Substitutions in a minibinder against an ATP synthase delta/epsilon domain

The target is a Pseudomonadota protein containing the N-terminal domain of the ATP synthase F1 delta/epsilon subunit. Its site consists of β-strands and adjoining loops, against which a 92-residue minibinder lays two helices.

Target sequence: MFKVMIITPSGVLLDEDVFMCVLPGEEGALGVLENHIPMVVALKKGRLYLYKTSSEILRQFDIENGYAQINKESCFVYTESAESVA

Starting binder: SSEEKVTIEDLVKAIKESDDPAAKFLAKLVIRIAENGTKEQVEKALKAIDIIEENALEDARANGYSEKGLENIRKLFSDMKIALKQRLKKLQ

Modelled complex:
């Protein structure tokens, strides 16, 4: 489990521990798990997925462009907007 | 007020001087939170900025950043926190 935060112009939208986060990167979809090497990913408009387990989706968001800052124990997502998807 | 305007201008200047595109993007979001945020939104943002700064400094140290490089990171995050704290002060 590692921490994912989503930050928008409205503040901190999400702050949760997850198994995996799938990001809509400009170079393609990127899966992030705990202990990922540090990196910064430019994000395009697309869908962000949060997984509670390797097979169970916890949450989904439609996001705009932005950046994700990935660390060993966290992934910080900065985006212009994020809309929760049922 | 003129003091809030000067604080935001200081943050804008710090953004222009930064080489870190993710931190620049975050700082721009912080400006909007500092301008329009509710007390709860600003308080949550302050806590988030502290956590993000700690991780950024830890990563920078692990990557052998110079003392100047670390100070540049501290300065940008400090300016973000000052802007948020001034907003919080106005809401109390």
């Amino acid at each position: 489990m590692f921490k994912v935060m989503i930050i928008t112009p409205s503040g901190v939208l999400l702050d949760e521990d997850v198994f995996m986060c799938v990001l809509p990167g400009e170079e393609g979809a990127l899966g992030v798990l705990e202990n990922h090497i540090p990196m910064v990913v430019a994000l395009k408009k697309g869908r962000l997925y949060l997984y509670k387990t390797s097979s169970e989706i916890l949450r989904q968001f439609d996001i705009e462009n932005g950046y994700a800052q990935i660390n060993k124990e966290s992934c910080f997502v900065y985006t212009e907007s994020a809309e929760s998807v049922a | 007020s003129s003091e809030e305007k000067v604080t935001i201008e200081d943050l804008v200047k710090a953004i222009k001087e930064s080489d870190d595109p993710a931190a620049k993007f975050l700082a721009k979001l912080v400006i909007r939170i500092a301008e329009n945020g509710t007390k709860e939104q600003v308080e949550k943002a302050l806590k988030a900025i502290d956590i993000i700064e700690e991780n950024a400094l830890e990563d920078a140290r692990a990557n052998g950043y110079s003392e100047k490089g670390l100070e540049n990171i501290r300065k940008l995050f400090s300016d973000m926190k000052i802007a948020l704290k001034q907003r919080l002060k106005k809401l109390q």

Binder helix 2 covers target I7, P9, Y67 and Y78, while helix 3 runs across target V12, M5, F76 and P38. All structures and binding effects here are computed and would need to be confirmed by experiment.

Mutant 1. A48->K and N55->S alter helix 3, where A48 touches target M5 and N55 touches target F76. Predicted affinity increases, and both substitutions enter the running best. K48 keeps the M5 contact and adds a salt bridge to target D15, while S55 stays against F76 and hydrogen-bonds to target Q69 and N71. Either set of polar contacts could account for the gain.

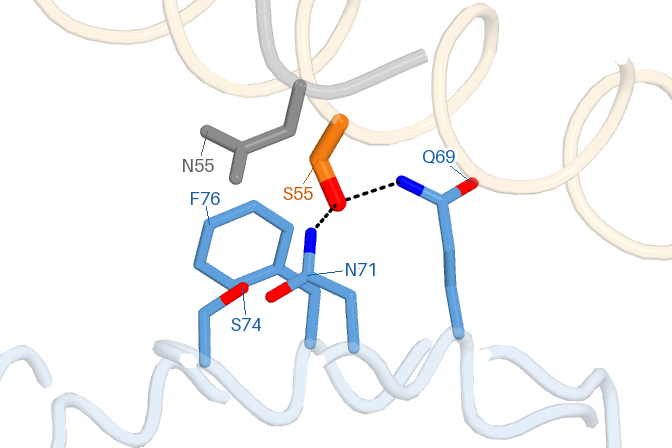
N55->S near target Q69, N71 and F76, with the old side chain gray, the new one orange and target residues blue. These views use one predicted model apiece and draw its polar contacts as dashes; the text follows the consensus of the predictions, so the two can differ.

Mutant 2. F25->K replaces a helix 2 ring lying on target G66, Y67, Y78 and T79, and I52->Y replaces a helix 3 residue contacting target M5, F76 and Q69. The calculation strongly disfavors the pair. No reliable binding arrangement emerges; a partly buried charge at 25, excess bulk at 52, or both may be responsible.

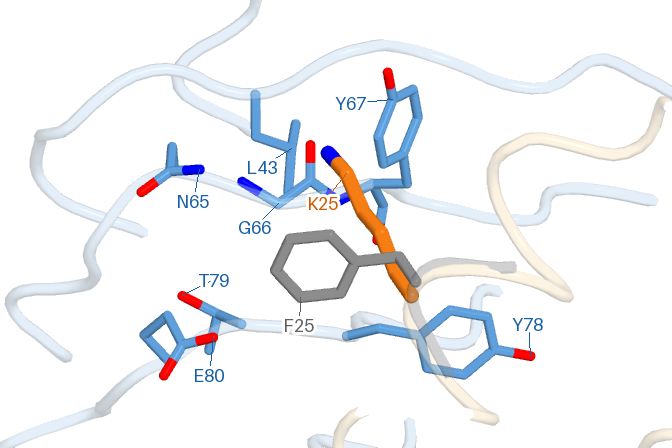
F25->K, overlaid on the earlier design's pose, near target G66, Y67, Y78 and T79.

Mutant 3. I52->Y is now paired with I51->T, whose isoleucine only grazes target M5 and F76. Computed binding goes down sharply. T51 meets target F76, and Y52 meets M5, I7 and F76 but lacks the backbone hydrogen bond to target Q69. Tyrosine may be too large to let the helix sit as before.

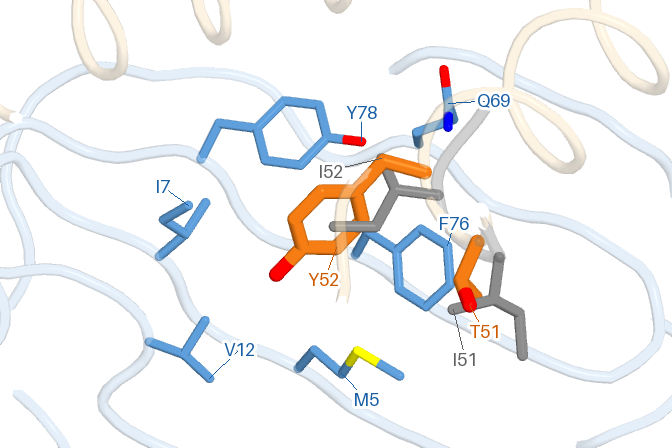
I52->Y and I51->T near target M5, I7, Q69 and F76.

Mutant 4. In helix 2, L26->Y changes a contact with target I7 and Y78, and R32->E changes a residue that touches target P9 and pairs with E80. The mutant is predicted to bind much worse. Both positions keep their packing partners, but the salt bridge disappears. Repulsion from target E80 and crowding by the tyrosine are both plausible.

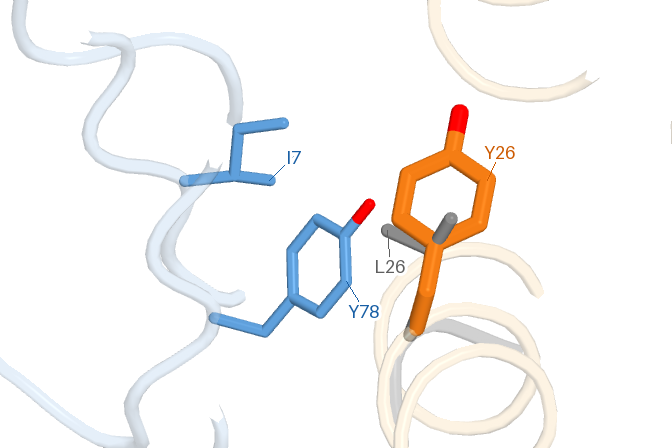
L26->Y near target I7 and Y78.

Mutant 5. F25->Y adds a hydroxyl to the ring resting on target Y67 and Y78, and A62->R enlarges a helix 3 contact with target P38. Predicted affinity decreases. Y25 keeps its packing and hydrogen-bonds to the target backbone at N65 and E80; R62 still touches P38, but binder D59 no longer does. The new bonds may not repay the cost of removing water from these polar groups.

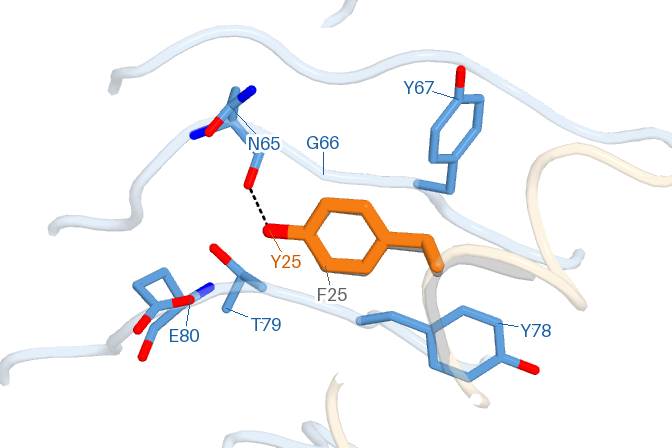
F25->Y near target N65, Y67, Y78 and E80.

Mutant 6. F25->L and L26->Y change neighbors that share target Y78 and also touch target Y67 and I7, respectively. Together they are predicted to destabilize the complex greatly. The binder cannot be placed with confidence, so contacts offer no explanation, although the recurrence of Y26 casts suspicion on it.

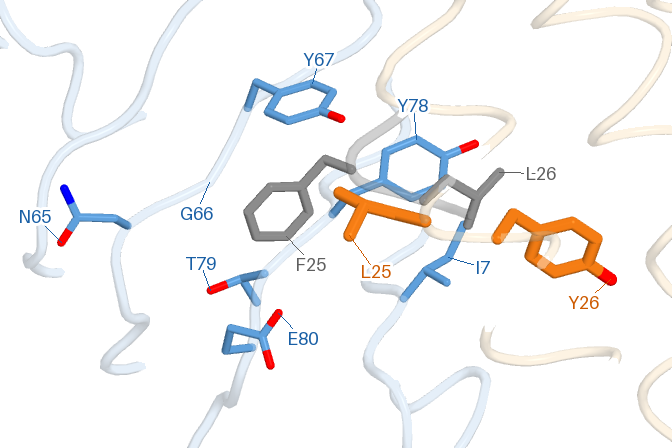
F25->L and L26->Y near target I7, Y67 and Y78.

Mutant 7. R32->K alters the partner of target P9 and E80, and R61->K alters a helix 3 residue with no lasting target contact. Computed binding is essentially unchanged, and neither substitution is kept. K32 preserves both the packing and the salt bridge, and K61 remains unengaged, suggesting that either positive side chain serves at 32.

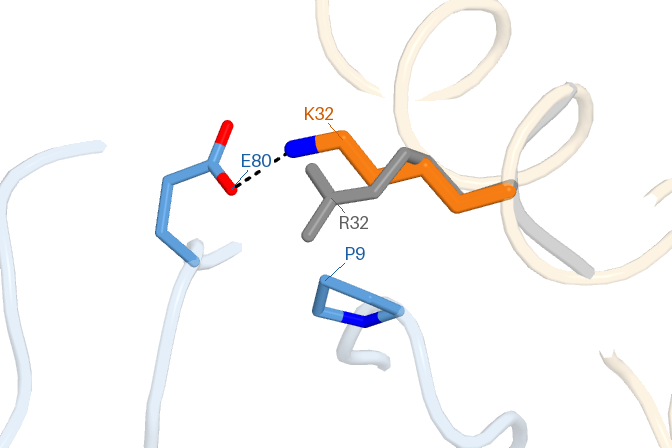
R32->K near target P9 and E80.

Mutant 8. L29->F enlarges a helix 2 residue set among target I7, T8, P9, Y78 and T79, while S55->V removes the hydroxyl bonded to target Q69 and N71. Predicted affinity decreases steeply. F29 additionally reaches target E80, but binder L26 loses target I7, and V55 makes neither hydrogen bond. The ring may wedge helix 2 outward, compounding the polar loss.

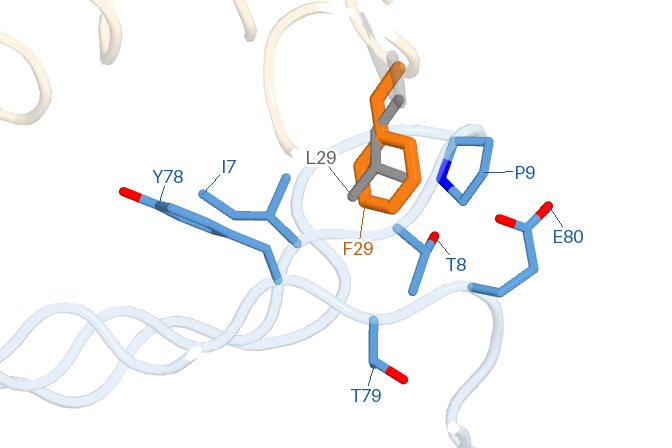
L29->F near target I7, P9, Y78 and E80.

Mutant 9. L26->Y and L29->V replace both leucines covering target I7 and Y78. The mutant is heavily disfavored by the calculation. It yields no dependable model of the complex, perhaps because one larger and one shorter side chain no longer match this hydrophobic surface.

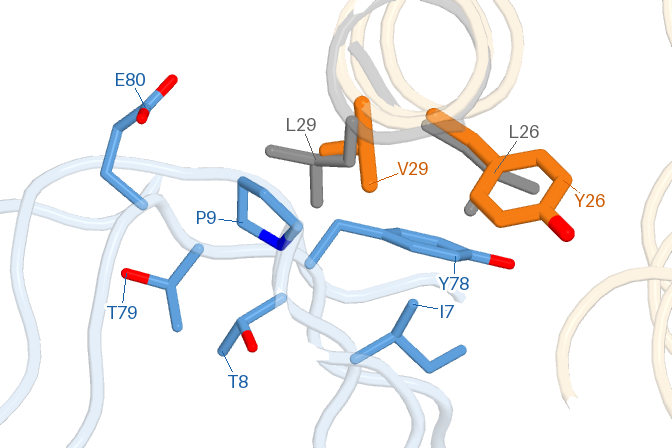
L29->V and L26->Y near target I7, P9 and Y78.

Mutant 10. F25->N removes the ring spanning target G66, Y67, Y78 and T79, and D59->N neutralizes a helix 3 residue touching target P38. Computed binding goes far down. N25 retains only target Y67, whereas N59 hydrogen-bonds to target N71 and the backbone of M39 and I70. Lost hydrophobic packing probably outweighs whatever those bonds contribute.

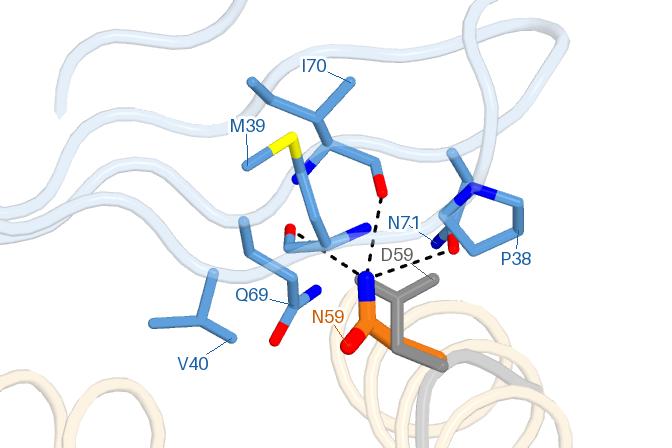
D59->N near target P38, M39, I70 and N71.

Mutant 11. F25->S replaces the same ring, and N63->R lengthens a helix 3 residue that brushes target P38 and M39. The mutant is predicted to bind far worse. Its placement on the target is uncertain, but serine is probably too small and polar to cover target Y67 and Y78.

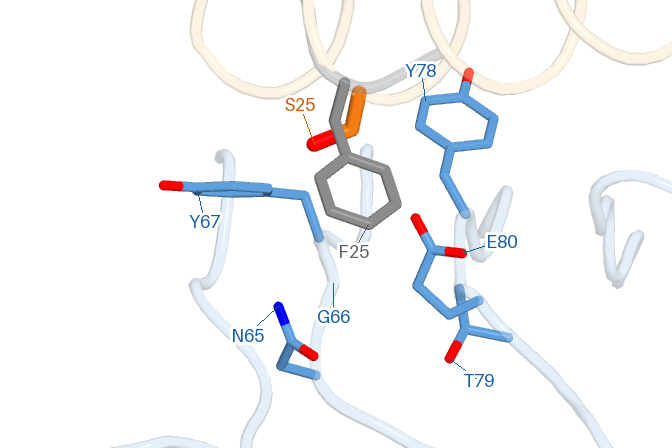
F25->S, overlaid on the earlier design's pose, near target G66, Y67, Y78 and T79.

Mutant 12. D59->N, at the contact with target P38, is combined with G69->Q in binder helix 4, where glycine makes no persistent contact. The pair is predicted to stabilize the complex, and both join the running best. N59 hydrogen-bonds to target N71 and the M39 and I70 backbone, while binder Q69 stays off the target. Unlike aspartate, an amide can both donate and accept hydrogen bonds, making N59 the likelier contributor and pointing to N25 as the liability in mutant 10.

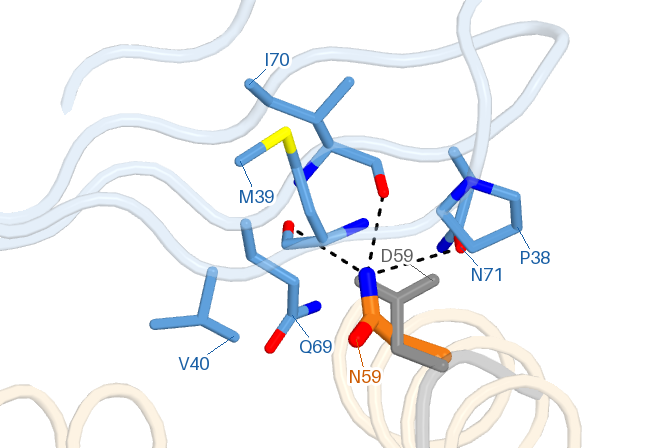
D59->N beside target P38, M39, Q69, I70 and N71.

Mutant 13. In helix 3, A56->L enlarges a residue that scarcely reaches target Q69, and E58->D shortens one resting on target N71. The calculation disfavors the mutant. L56 now lies against target Q69, while D58 nearly loses N71. Shorter reach or a nonpolar group beside a polar amide could explain the decline.

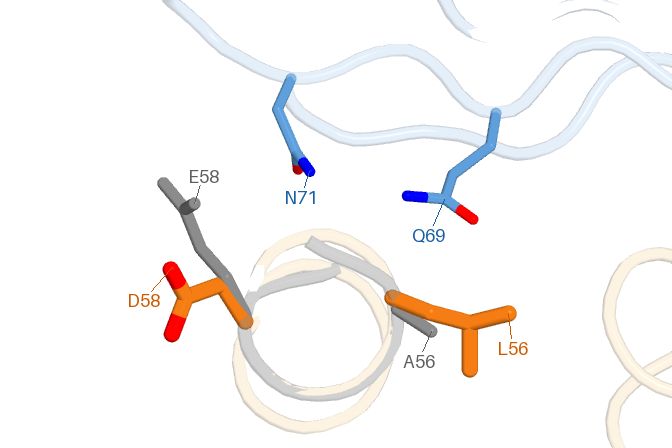
A56->L and E58->D near target Q69 and N71.

Mutant 14. S55->V replaces the serine bonded to target Q69 and N71, and A56->E extends the marginal contact with that Q69. Predicted affinity decreases. E56 hydrogen-bonds to target Q69 and Y78, but V55 retains only target F76, and binder N59 loses its bond to target M39. The new bonds apparently fail to replace the network around S55.

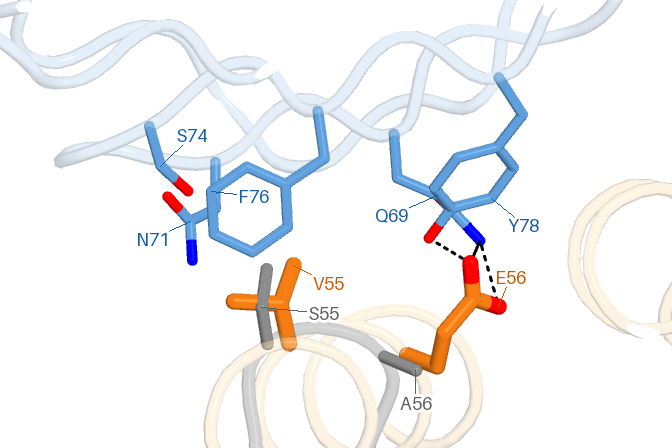
S55->V and A56->E near target Q69, N71, F76 and Y78.

Mutant 15. F25->L shrinks a residue now touching target N65 to Y67 and Y78 to E80, and A45->E puts a charge in helix 3 where alanine grazes target V12. Computed binding goes down markedly. E45 hydrogen-bonds to the V12 backbone, but L25 keeps only target Y78, and binder A22, L26 and L29 each lose a contact. Helix 2 appears to be less well seated.

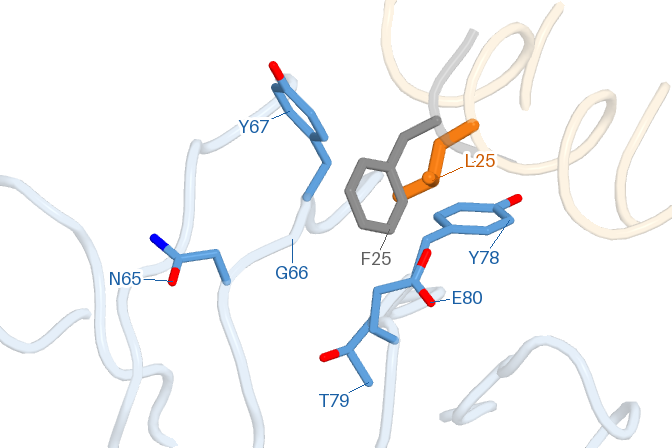
F25->L near target G66, Y67, Y78 and E80.

Mutant 16. F25->L, at the same broad contact, is paired with A45->V beside target V12. Predicted affinity is about level with the running best, which is retained. L25 touches target G66, Y67 and Y78, and V45 touches target G11. Only position 45 differs from mutant 15, so valine is much preferred to glutamate in this setting. Leucine may be adequate at 25, or V45 may offset its cost.

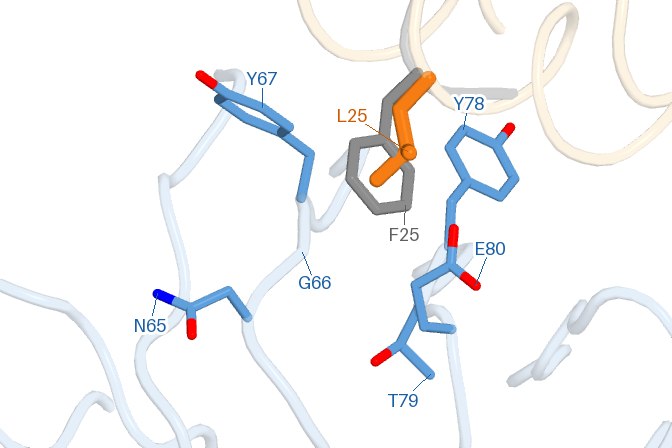
F25->L beside target N65, G66, Y67, Y78 and T79.

The best design overall is mutant 12, which carries A48->K, N55->S, D59->N and G69->Q. It has a confidently modelled interface and is predicted to bind better than the starting binder.

Final binder: SSEEKVTIEDLVKAIKESDDPAAKFLAKLVIRIAENGTKEQVEKALKKIDIIEESALENARANGYSEKQLENIRKLFSDMKIALKQRLKKLQ

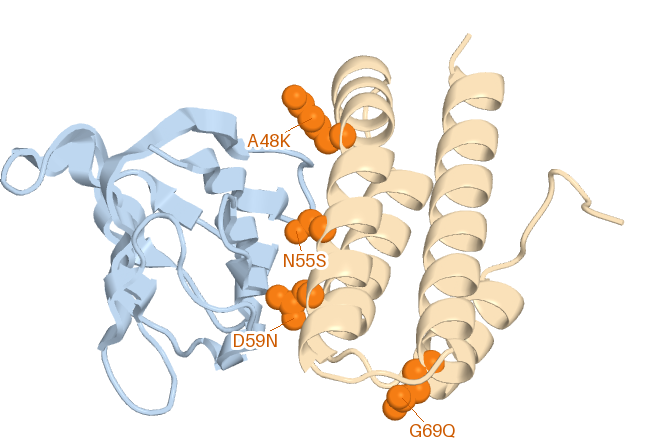
The final complex, with the target pale blue, the binder pale orange and side chains that differ from the start as orange spheres.

The predictions favor a hydrophobic center, with binder F25, L26 and L29 over target Y67, Y78 and I7, and binder I51 and I52 against target F76. Around it they favor matched polar groups: arginine or lysine at 32 for target E80, lysine at 48 for target D15, serine at 55 for target Q69 and N71, and asparagine at 59 for the target backbone at M39 and I70.

They disfavor designs with small polar or charged residues at 25, although leucine is tolerated there alongside V45. Also disfavored are designs with aromatics at 26, 29 or 52, glutamate at 32 or 45, or valine at 55. Because substitutions come in pairs, most single-position preferences remain inferences. Overall, added hydrogen bonds tend to be favored where the existing packing and polar network are largely preserved.